# Exploring a minibinder's interface with a bacterial nucleoside diphosphate kinase regulator

Target sequence: MTNRTIHITAPDMERLRTLIADLGGGPRGGGGGGSGDDRDRPYLAVLTTELARAVVVGQDEIPPDVVTMNSRVRLRDGRRTWIMTLVFPENADPEEGCISVLAPLGAAILGCRVGQSVRFRVPGGEERSCDILNILYQPEAAGDLHL

Starting binder, 87 residues: SDDDDDDDLFLFLMLLIMNWAEQVRLSEKDIDDLFRKAKRAVRNGREDEFLRELRRRARRADPKKRRVYEKAYRFIEREFRRRRRRR

A model of the two together, with the target as the first chain:
Amino acid sequence: MTNRTIHITAPDMERLRTLIADLGGGPRGGGGGGSGDDRDRPYLAVLTTELARAVVVGQDEIPPDVVTMNSRVRLRDGRRTWIMTLVFPENADPEEGCISVLAPLGAAILGCRVGQSVRFRVPGGEERSCDILNILYQPEAAGDLHL
Amino acid sequence: SDDDDDDDLFLFLMLLIMNWAEQVRLSEKDIDDLFRKAKRAVRNGREDEFLRELRRRARRADPKKRRVYEKAYRFIEREFRRRRRRR
């Protein structure tokens, strides 16, 4: 269940590409070894791979049931539900429920829709899954287009 | 329901460790090691050993990374105390 198409707004994609370039995992002209230093950024390869397959859409065209950057999302991990906000790394704050897009879970839900299940690898190698139950806040749907 | 409580704590620790690992640039092996140590400490009631590991890493880190580890330490210490009061 790892074959999925994700949708990302053009502004989010631009900022994500800048983030990846700043972390040293950005696109290279040849593109052959984009994940060359996993030791320094262990889960950047997950995000980079997902972005390479993403469909880019306009901010005014993104469906309201797609997880975008700064969306607040209710998730279910089998037995439990919880709420997180998907954020850029400088705003990560687990105490406030703000989880970085660079974390495996964040990378896995970005661009996915309500009703989808996503899989991600936890430390130690175990694969877990969670369901996207609903989006409590999507900036694009709320008209907050400059977050 | 001790197993359920441990699963919740482990999921929470995983999310926290992943956020901090990015900020302090830990390798995948370091992340796996920290998570394994956290799980073992919780299962065996030796949470103070994991907290000492975090403090040790903070002392070796440059100032920017040290602040990240110190924040992690305080938050995890609070969560461990909360868990103990429920037991």

The site on the regulator combines hydrophobic strand residues (Trp82, Met84, Ile99, Phe120, Val122), loop prolines (Pro94, Pro123) and charged side chains, including Arg41, Arg80, Glu95, Arg121 and Arg128.

All structures and binding effects here are computed, and none has been tested experimentally. Each mutant is built from and compared with the baseline, the best design so far. Substituted residues are always the binder's.

## Mutant 1

Q: The starting binder has no reliable docking position. What happens with glutamine in place of Met14 (helix 1) and arginine in place of Phe75 (helix 4)?

A: The mutant is predicted to bind more tightly and becomes the baseline. Gln14 rests against target Val122 and Pro123, hydrogen-bonding to the latter's backbone, while Arg75 grazes target Pro94 and Glu95. That bond may help position helix 1, though neither substitution is tested alone.

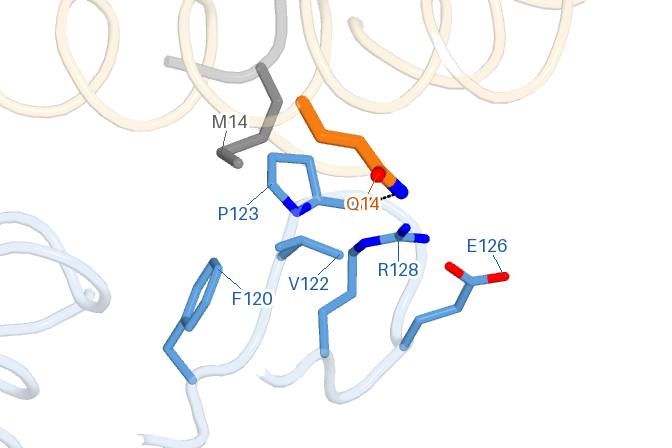
Glutamine (orange) in place of Met14 (gray), with target Val122, Pro123 and Arg128 in blue. Throughout, dashed lines are the polar contacts of just the one model drawn; the text follows the consensus of the predictions, so the two can differ.

## Mutant 2

Q: Asp8, in helix 1, lies against target Arg80. What does tryptophan in its place do?

A: Predicted binding weakens, and the binder docks unreliably. Losing a negative charge beside the arginine may explain this.

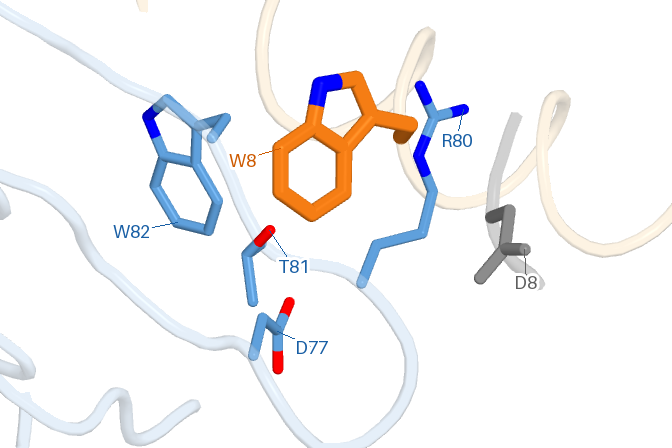
Tryptophan in place of Asp8, with target Arg80 and Trp82.

## Mutant 3

Q: Leu15 (helix 1) touches target Phe120; Phe35 (helix 2) touches target Pro123 and Gly124. What about glycine in place of Leu15 and tyrosine in place of Phe35?

A: This pair is predicted to bind more weakly, with no dependable placement. Glycine removes a hydrophobic side chain and can loosen helices, making it the likelier cause.

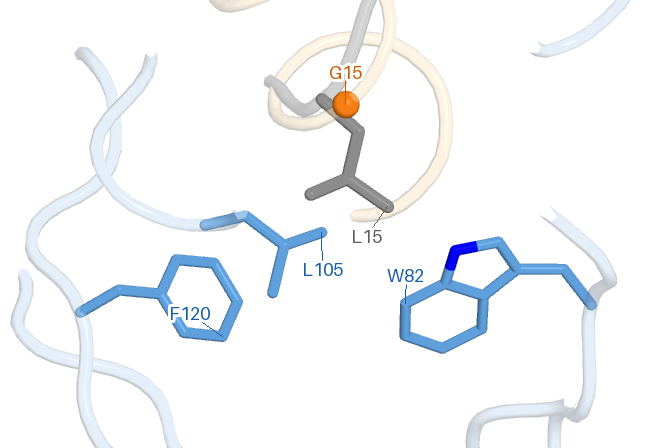
Glycine in place of Leu15, overlaid on the earlier pose, with target Trp82 and Phe120.

## Mutant 4

Q: Gln14 hydrogen-bonds to target Pro123; Lys65 (helix 4) makes no lasting contact. What follows from tryptophan in place of Gln14 and arginine in place of Lys65?

A: The mutant is predicted to bind much more weakly, and docking becomes uncertain. Tryptophan may crowd a spot suited to a slender amide, though its effect is not isolated.

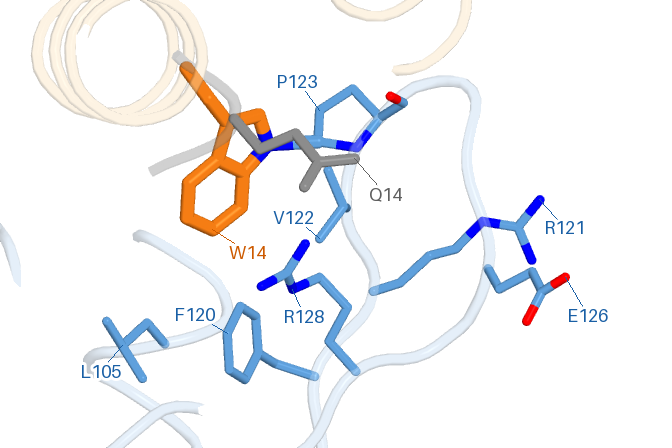
Tryptophan in place of Gln14, with target Val122 and Pro123.

## Mutant 5

Q: Asn19 (helix 1) touches target Ile99 and hydrogen-bonds to the backbone of target Ser100. How does proline fare in its place?

A: Modelled binding is weaker, without a clear bound arrangement. Proline lacks the side-chain amide and probably distorts the helix.

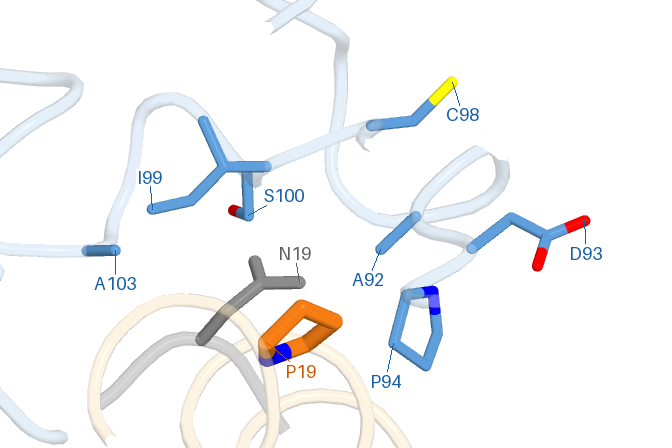
Proline in place of Asn19, with target Ile99 and Ser100.

## Mutant 6

Q: Ile17 (helix 1) contacts target Pro123. What changes with leucine in its place?

A: Predicted binding is about the same, so the baseline stays. Leu17 makes no consistent contact, suggesting that this position contributes little.

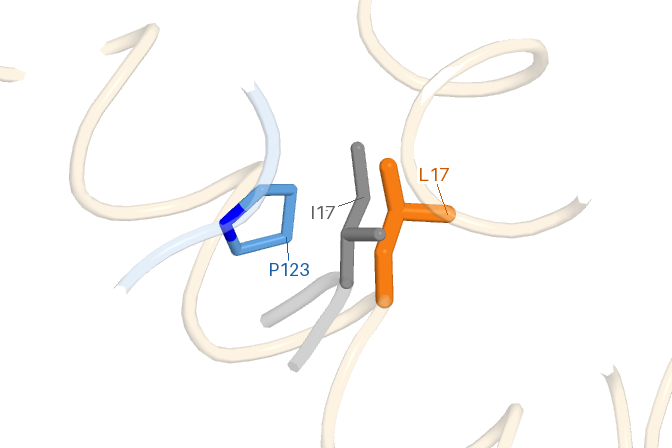
Leucine in place of Ile17, with target Pro123.

## Mutant 7

Q: In helix 1, Phe12 grazes target Arg80, while Met18 meets target Tyr43, Ala103, Pro104, Phe120 and Pro123. What about glutamate in place of Phe12 and valine in place of Met18?

A: The binder is predicted to bind more weakly and loses its defined placement. Short, branched valine probably cannot match methionine's reach, although Glu12 may contribute.

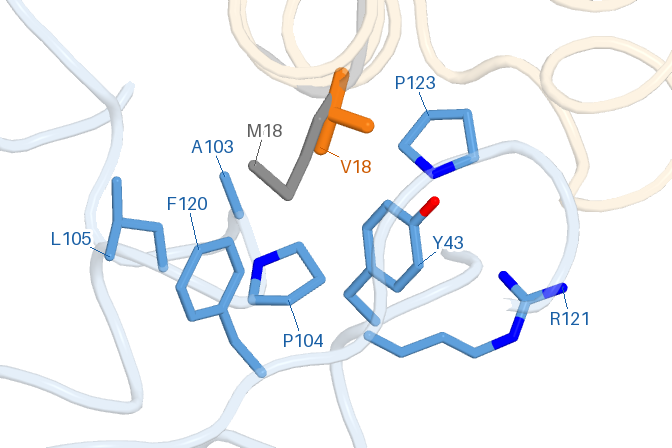
Valine in place of Met18, overlaid on the earlier pose, with target Pro104 and Phe120.

## Mutant 8

Q: Phe35 sits against target Pro123 and Gly124. What does tyrosine in its place do alone?

A: This mutant is predicted to bind more tightly and is carried forward. Tyr35 keeps those contacts; Gln14 gains hydrogen bonds to target Glu126 and Arg128, and Met18 reaches target Leu105. The benefit may be indirect, and it implicates glycine in mutant 3.

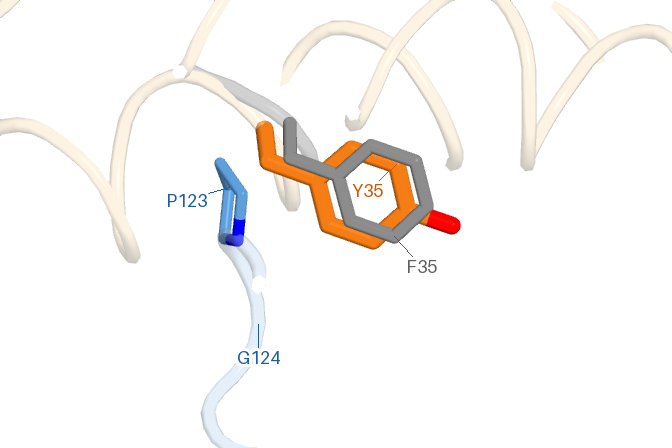
Tyrosine in place of Phe35, with target Pro123 and Gly124.

## Mutant 9

Q: Gln14 now hydrogen-bonds to target Pro123, Glu126 and Arg128. How does glutamate fare in its place?

A: Predicted binding is much weaker, with no reliable docking. Despite its similar shape, charged glutamate cannot donate a hydrogen bond to a backbone carbonyl and may repel target Glu126.

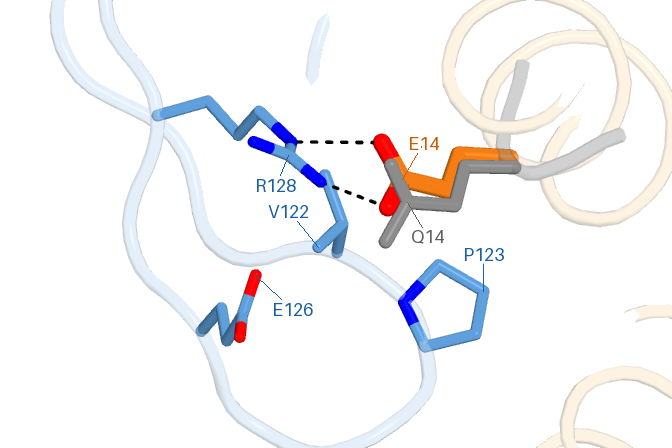
Glutamate in place of Gln14, with target Pro123, Glu126 and Arg128.

## Mutant 10

Q: Gln14 has the same partners; Asp32 (helix 2) forms a salt bridge with target Arg121 and hydrogen-bonds to target Gly124's backbone. What about leucine in place of Gln14 and threonine in place of Asp32?

A: The pair is predicted to bind much more weakly, and placement is unresolved. Either substitution could disrupt the polar bonds around the target's Pro123 loop.

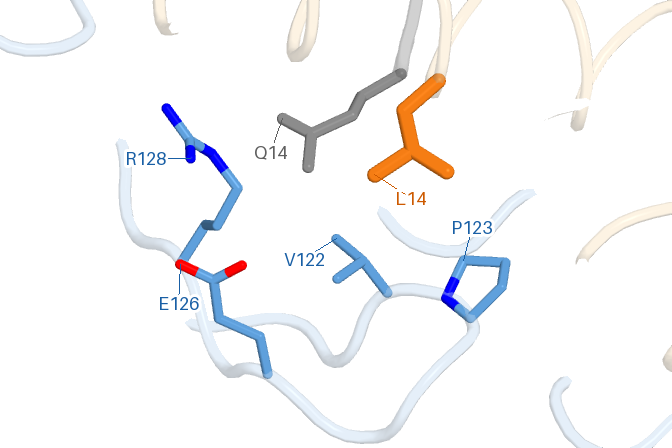
Leucine in place of Gln14, with target Pro123, Glu126 and Arg128.

## Mutant 11

Q: Leu11 (helix 1) touches target Arg128; Arg25, in a loop, lies against the similarly charged target Arg41. What follows from phenylalanine in place of Leu11 and glutamate in place of Arg25?

A: Predicted binding tightens, and both enter the baseline. Phe11 spans target Arg80, Trp82 and Arg128. Glu25 has no persistent partner, and binder Gln23 leaves target Ala92. Broader packing, relief of repulsion or both could be responsible.

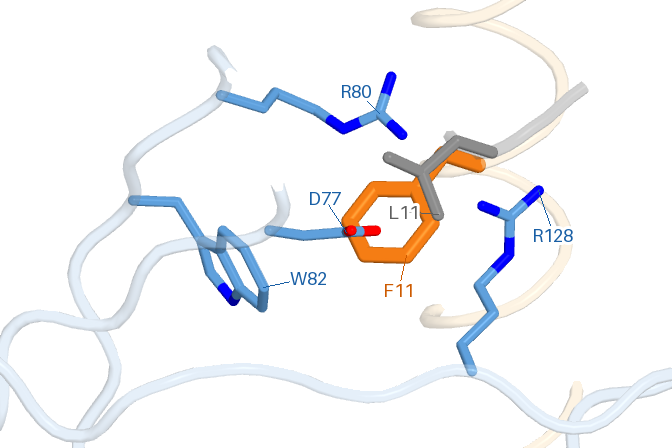
Phenylalanine in place of Leu11, with target Arg80, Trp82 and Arg128.

## Mutant 12

Q: Asn19 touches target Ile99 and hydrogen-bonds to the target backbone at Cys98 and Ser100. What does isoleucine in its place do?

A: The mutant is predicted to bind more tightly and becomes the baseline. Ile19 nestles among target Met84, Pro94, Gly97 and Ile99. Hydrophobic packing apparently outweighs the lost hydrogen bonds and lost contacts elsewhere with target Tyr43.

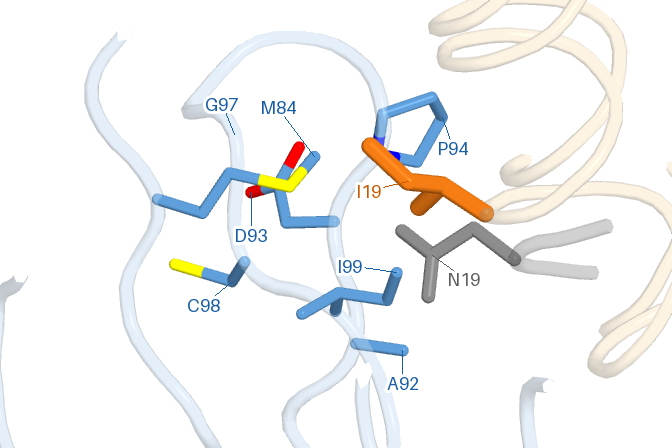
Isoleucine in place of Asn19, with target Met84, Pro94 and Ile99.

## Mutant 13

Q: Trp20 (helix 1) leans on target Pro94. What happens with leucine in its place?

A: Tighter binding is predicted, so leucine stays. It makes no steady contact itself, but binder Glu22, Val68 and Arg74 now reach target Ala103, Pro94 and Glu95, respectively. Removing bulk may let helix 4 approach.

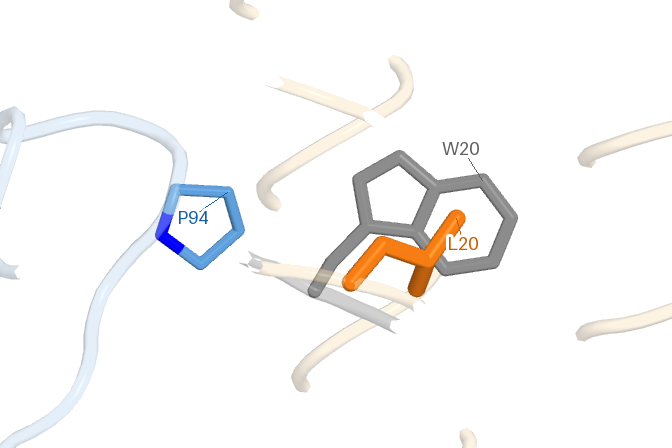
Leucine in place of Trp20, with target Pro94.

## Mutant 14

Q: Glu28 (helix 2) brushes target Pro42 and Arg121. What about aspartate in its place?

A: Predicted binding is essentially unchanged, and the baseline stands. Asp28 keeps the charge and the same faint contacts, so length seems unimportant here.

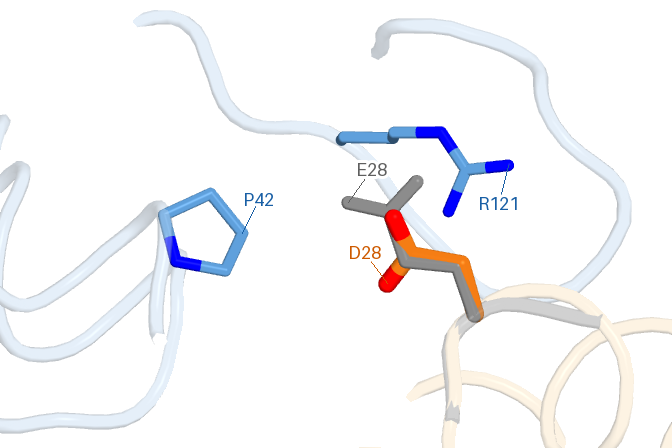
Aspartate in place of Glu28, with target Pro42 and Arg121.

## Mutant 15

Q: Phe11 contacts target Arg80, Trp82 and Arg128; Ile19 contacts target Met84, Pro94 and Ile99. What follows from aspartate in place of Phe11 and methionine in place of Ile19?

A: The mutant is predicted to bind much more weakly. Asp11 forms salt bridges with those arginines, but loses target Trp82 and approaches the negative target Asp77. Met19 loses target Met84. Lost packing and repulsion plausibly outweigh the new bridges.

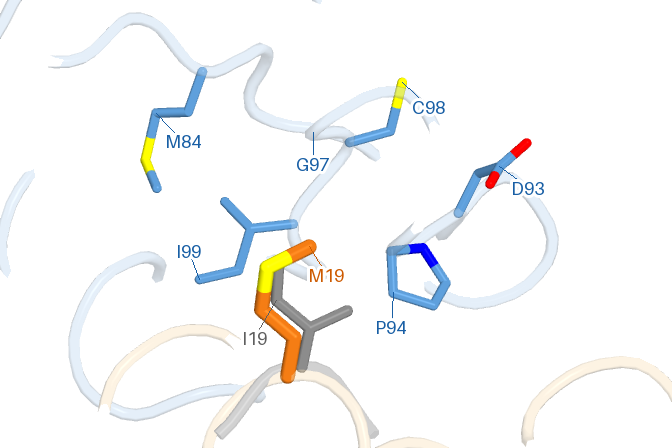
Methionine in place of Ile19, with target Met84, Pro94 and Ile99.

## Mutant 16

Q: In helix 1, Leu15 now touches target Trp82, and Glu22 touches target Ser100, Leu102 and Ala103. What about glutamine in place of Leu15 and arginine in place of Glu22?

A: Much weaker binding is predicted, and the binder shifts. Gln15 meets target Pro94 and Ile99, Arg22 retains only target Leu102, and Gln14 loses its backbone bond. Added polarity at 15 or reversed charge at 22 could drive the shift.

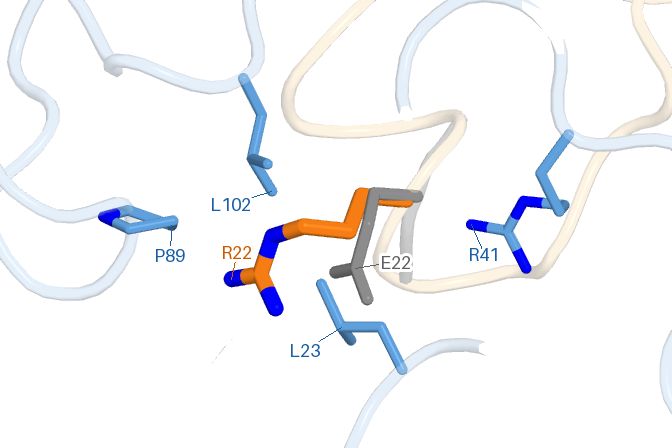
Arginine in place of Glu22, the old binder overlaid on the new pose, with target Arg41 and Leu102.

## Mutant 17

Q: Gln23 (helix 1) hydrogen-bonds to target Pro89's backbone and touches target Ala92. How does alanine fare in its place?

A: This mutant is predicted to bind more tightly and is kept. Ala23 only skims target Ala92, while Ile19 regains contact with target Gly97. The contacts alone do not clearly explain the gain.

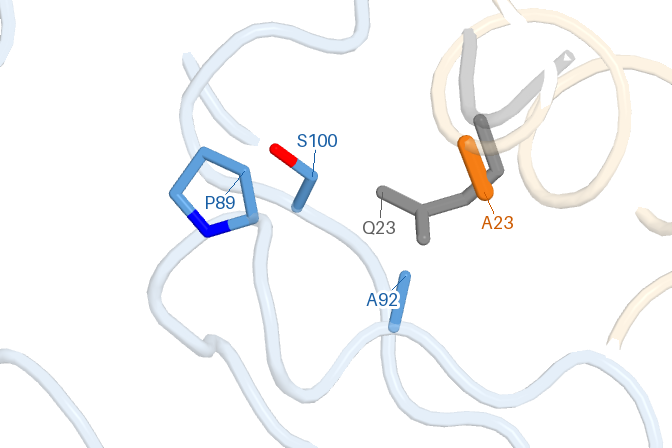
Alanine in place of Gln23, with target Pro89 and Ala92.

## Mutant 18

Q: Ile19 contacts target Met84, Pro94, Gly97 and Ile99. What does proline in its place do?

A: Predicted binding weakens sharply, leaving no convincing docked structure. As in mutant 5, helix distortion is a likely cause.

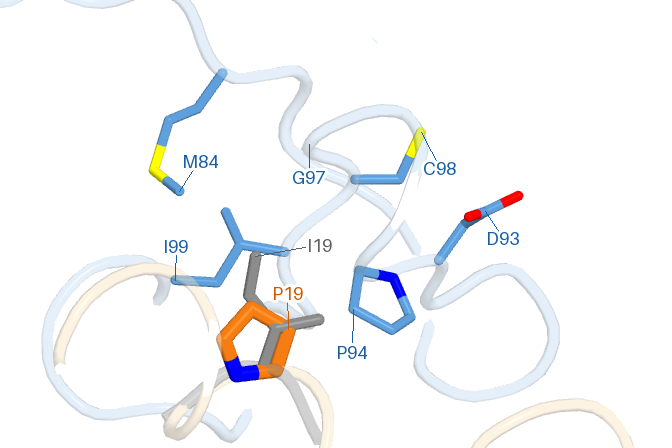
Proline in place of Ile19, overlaid on the earlier pose, with target Met84 and Ile99.

## Mutant 19

Q: Ile19 still occupies that patch. What happens with tyrosine in its place?

A: The mutant is predicted to bind much more weakly. Tyr19 touches target Pro94, Gly97 and Ile99 but misses Met84, and binder Asp32 loses its salt bridge to target Arg121. The ring may fit poorly enough to disturb distant contacts.

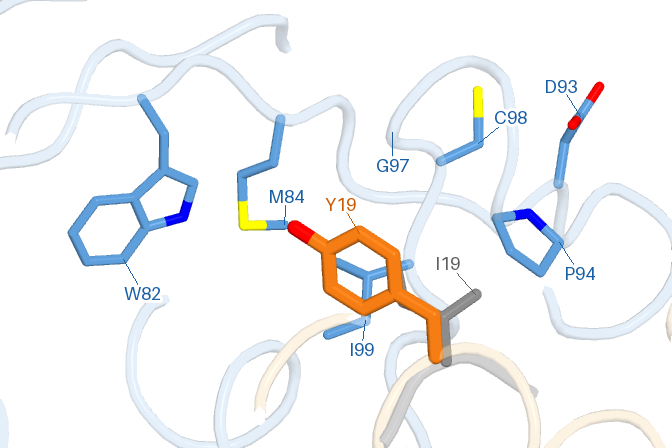
Tyrosine in place of Ile19, with target Met84, Pro94 and Ile99.

## The final design

Mutant 17 is the best overall: SDDDDDDDLFFFLQLLIMILAEAVELSEKDIDDLYRKAKRAVRNGREDEFLRELRRRARRADPKKRRVYEKAYRRIEREFRRRRRRR

It carries Phe11, Gln14, Ile19, Leu20, Ala23, Glu25, Tyr35 and Arg75. It is predicted to bind far more tightly than the start, with a confidently modelled interface.

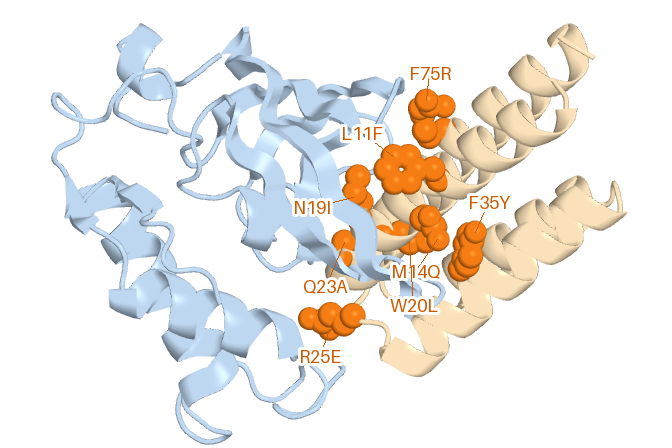
The final complex, with the target pale blue, the binder pale orange and substituted side chains as orange spheres.

## What this target wants

The predictions favor a hydrophobic face on binder helix 1: aromatic Phe11 and aliphatic Leu15 against target Trp82, long Met18 reaching target Pro104 and Phe120, and branched Ile19 against target Met84 and Ile99. Within this face, position 14 appears to need glutamine's amide for the backbone of target Pro123, a residue that binder Tyr35 also covers.

Complementary charges border the modelled interface: binder Asp8, Glu25 and Asp32 pair with target Arg80, Arg41 and Arg121, and binder Lys71 and Arg74 with target Asp93 and Glu95.

On the binder, the predictions also favor less bulk at 20 and 23. They disfavor tryptophan at 8, replacing Gln14, and proline or tyrosine at 19. Paired substitutions suggest, less certainly, avoiding shorter or more polar side chains at 11, 15 and 18.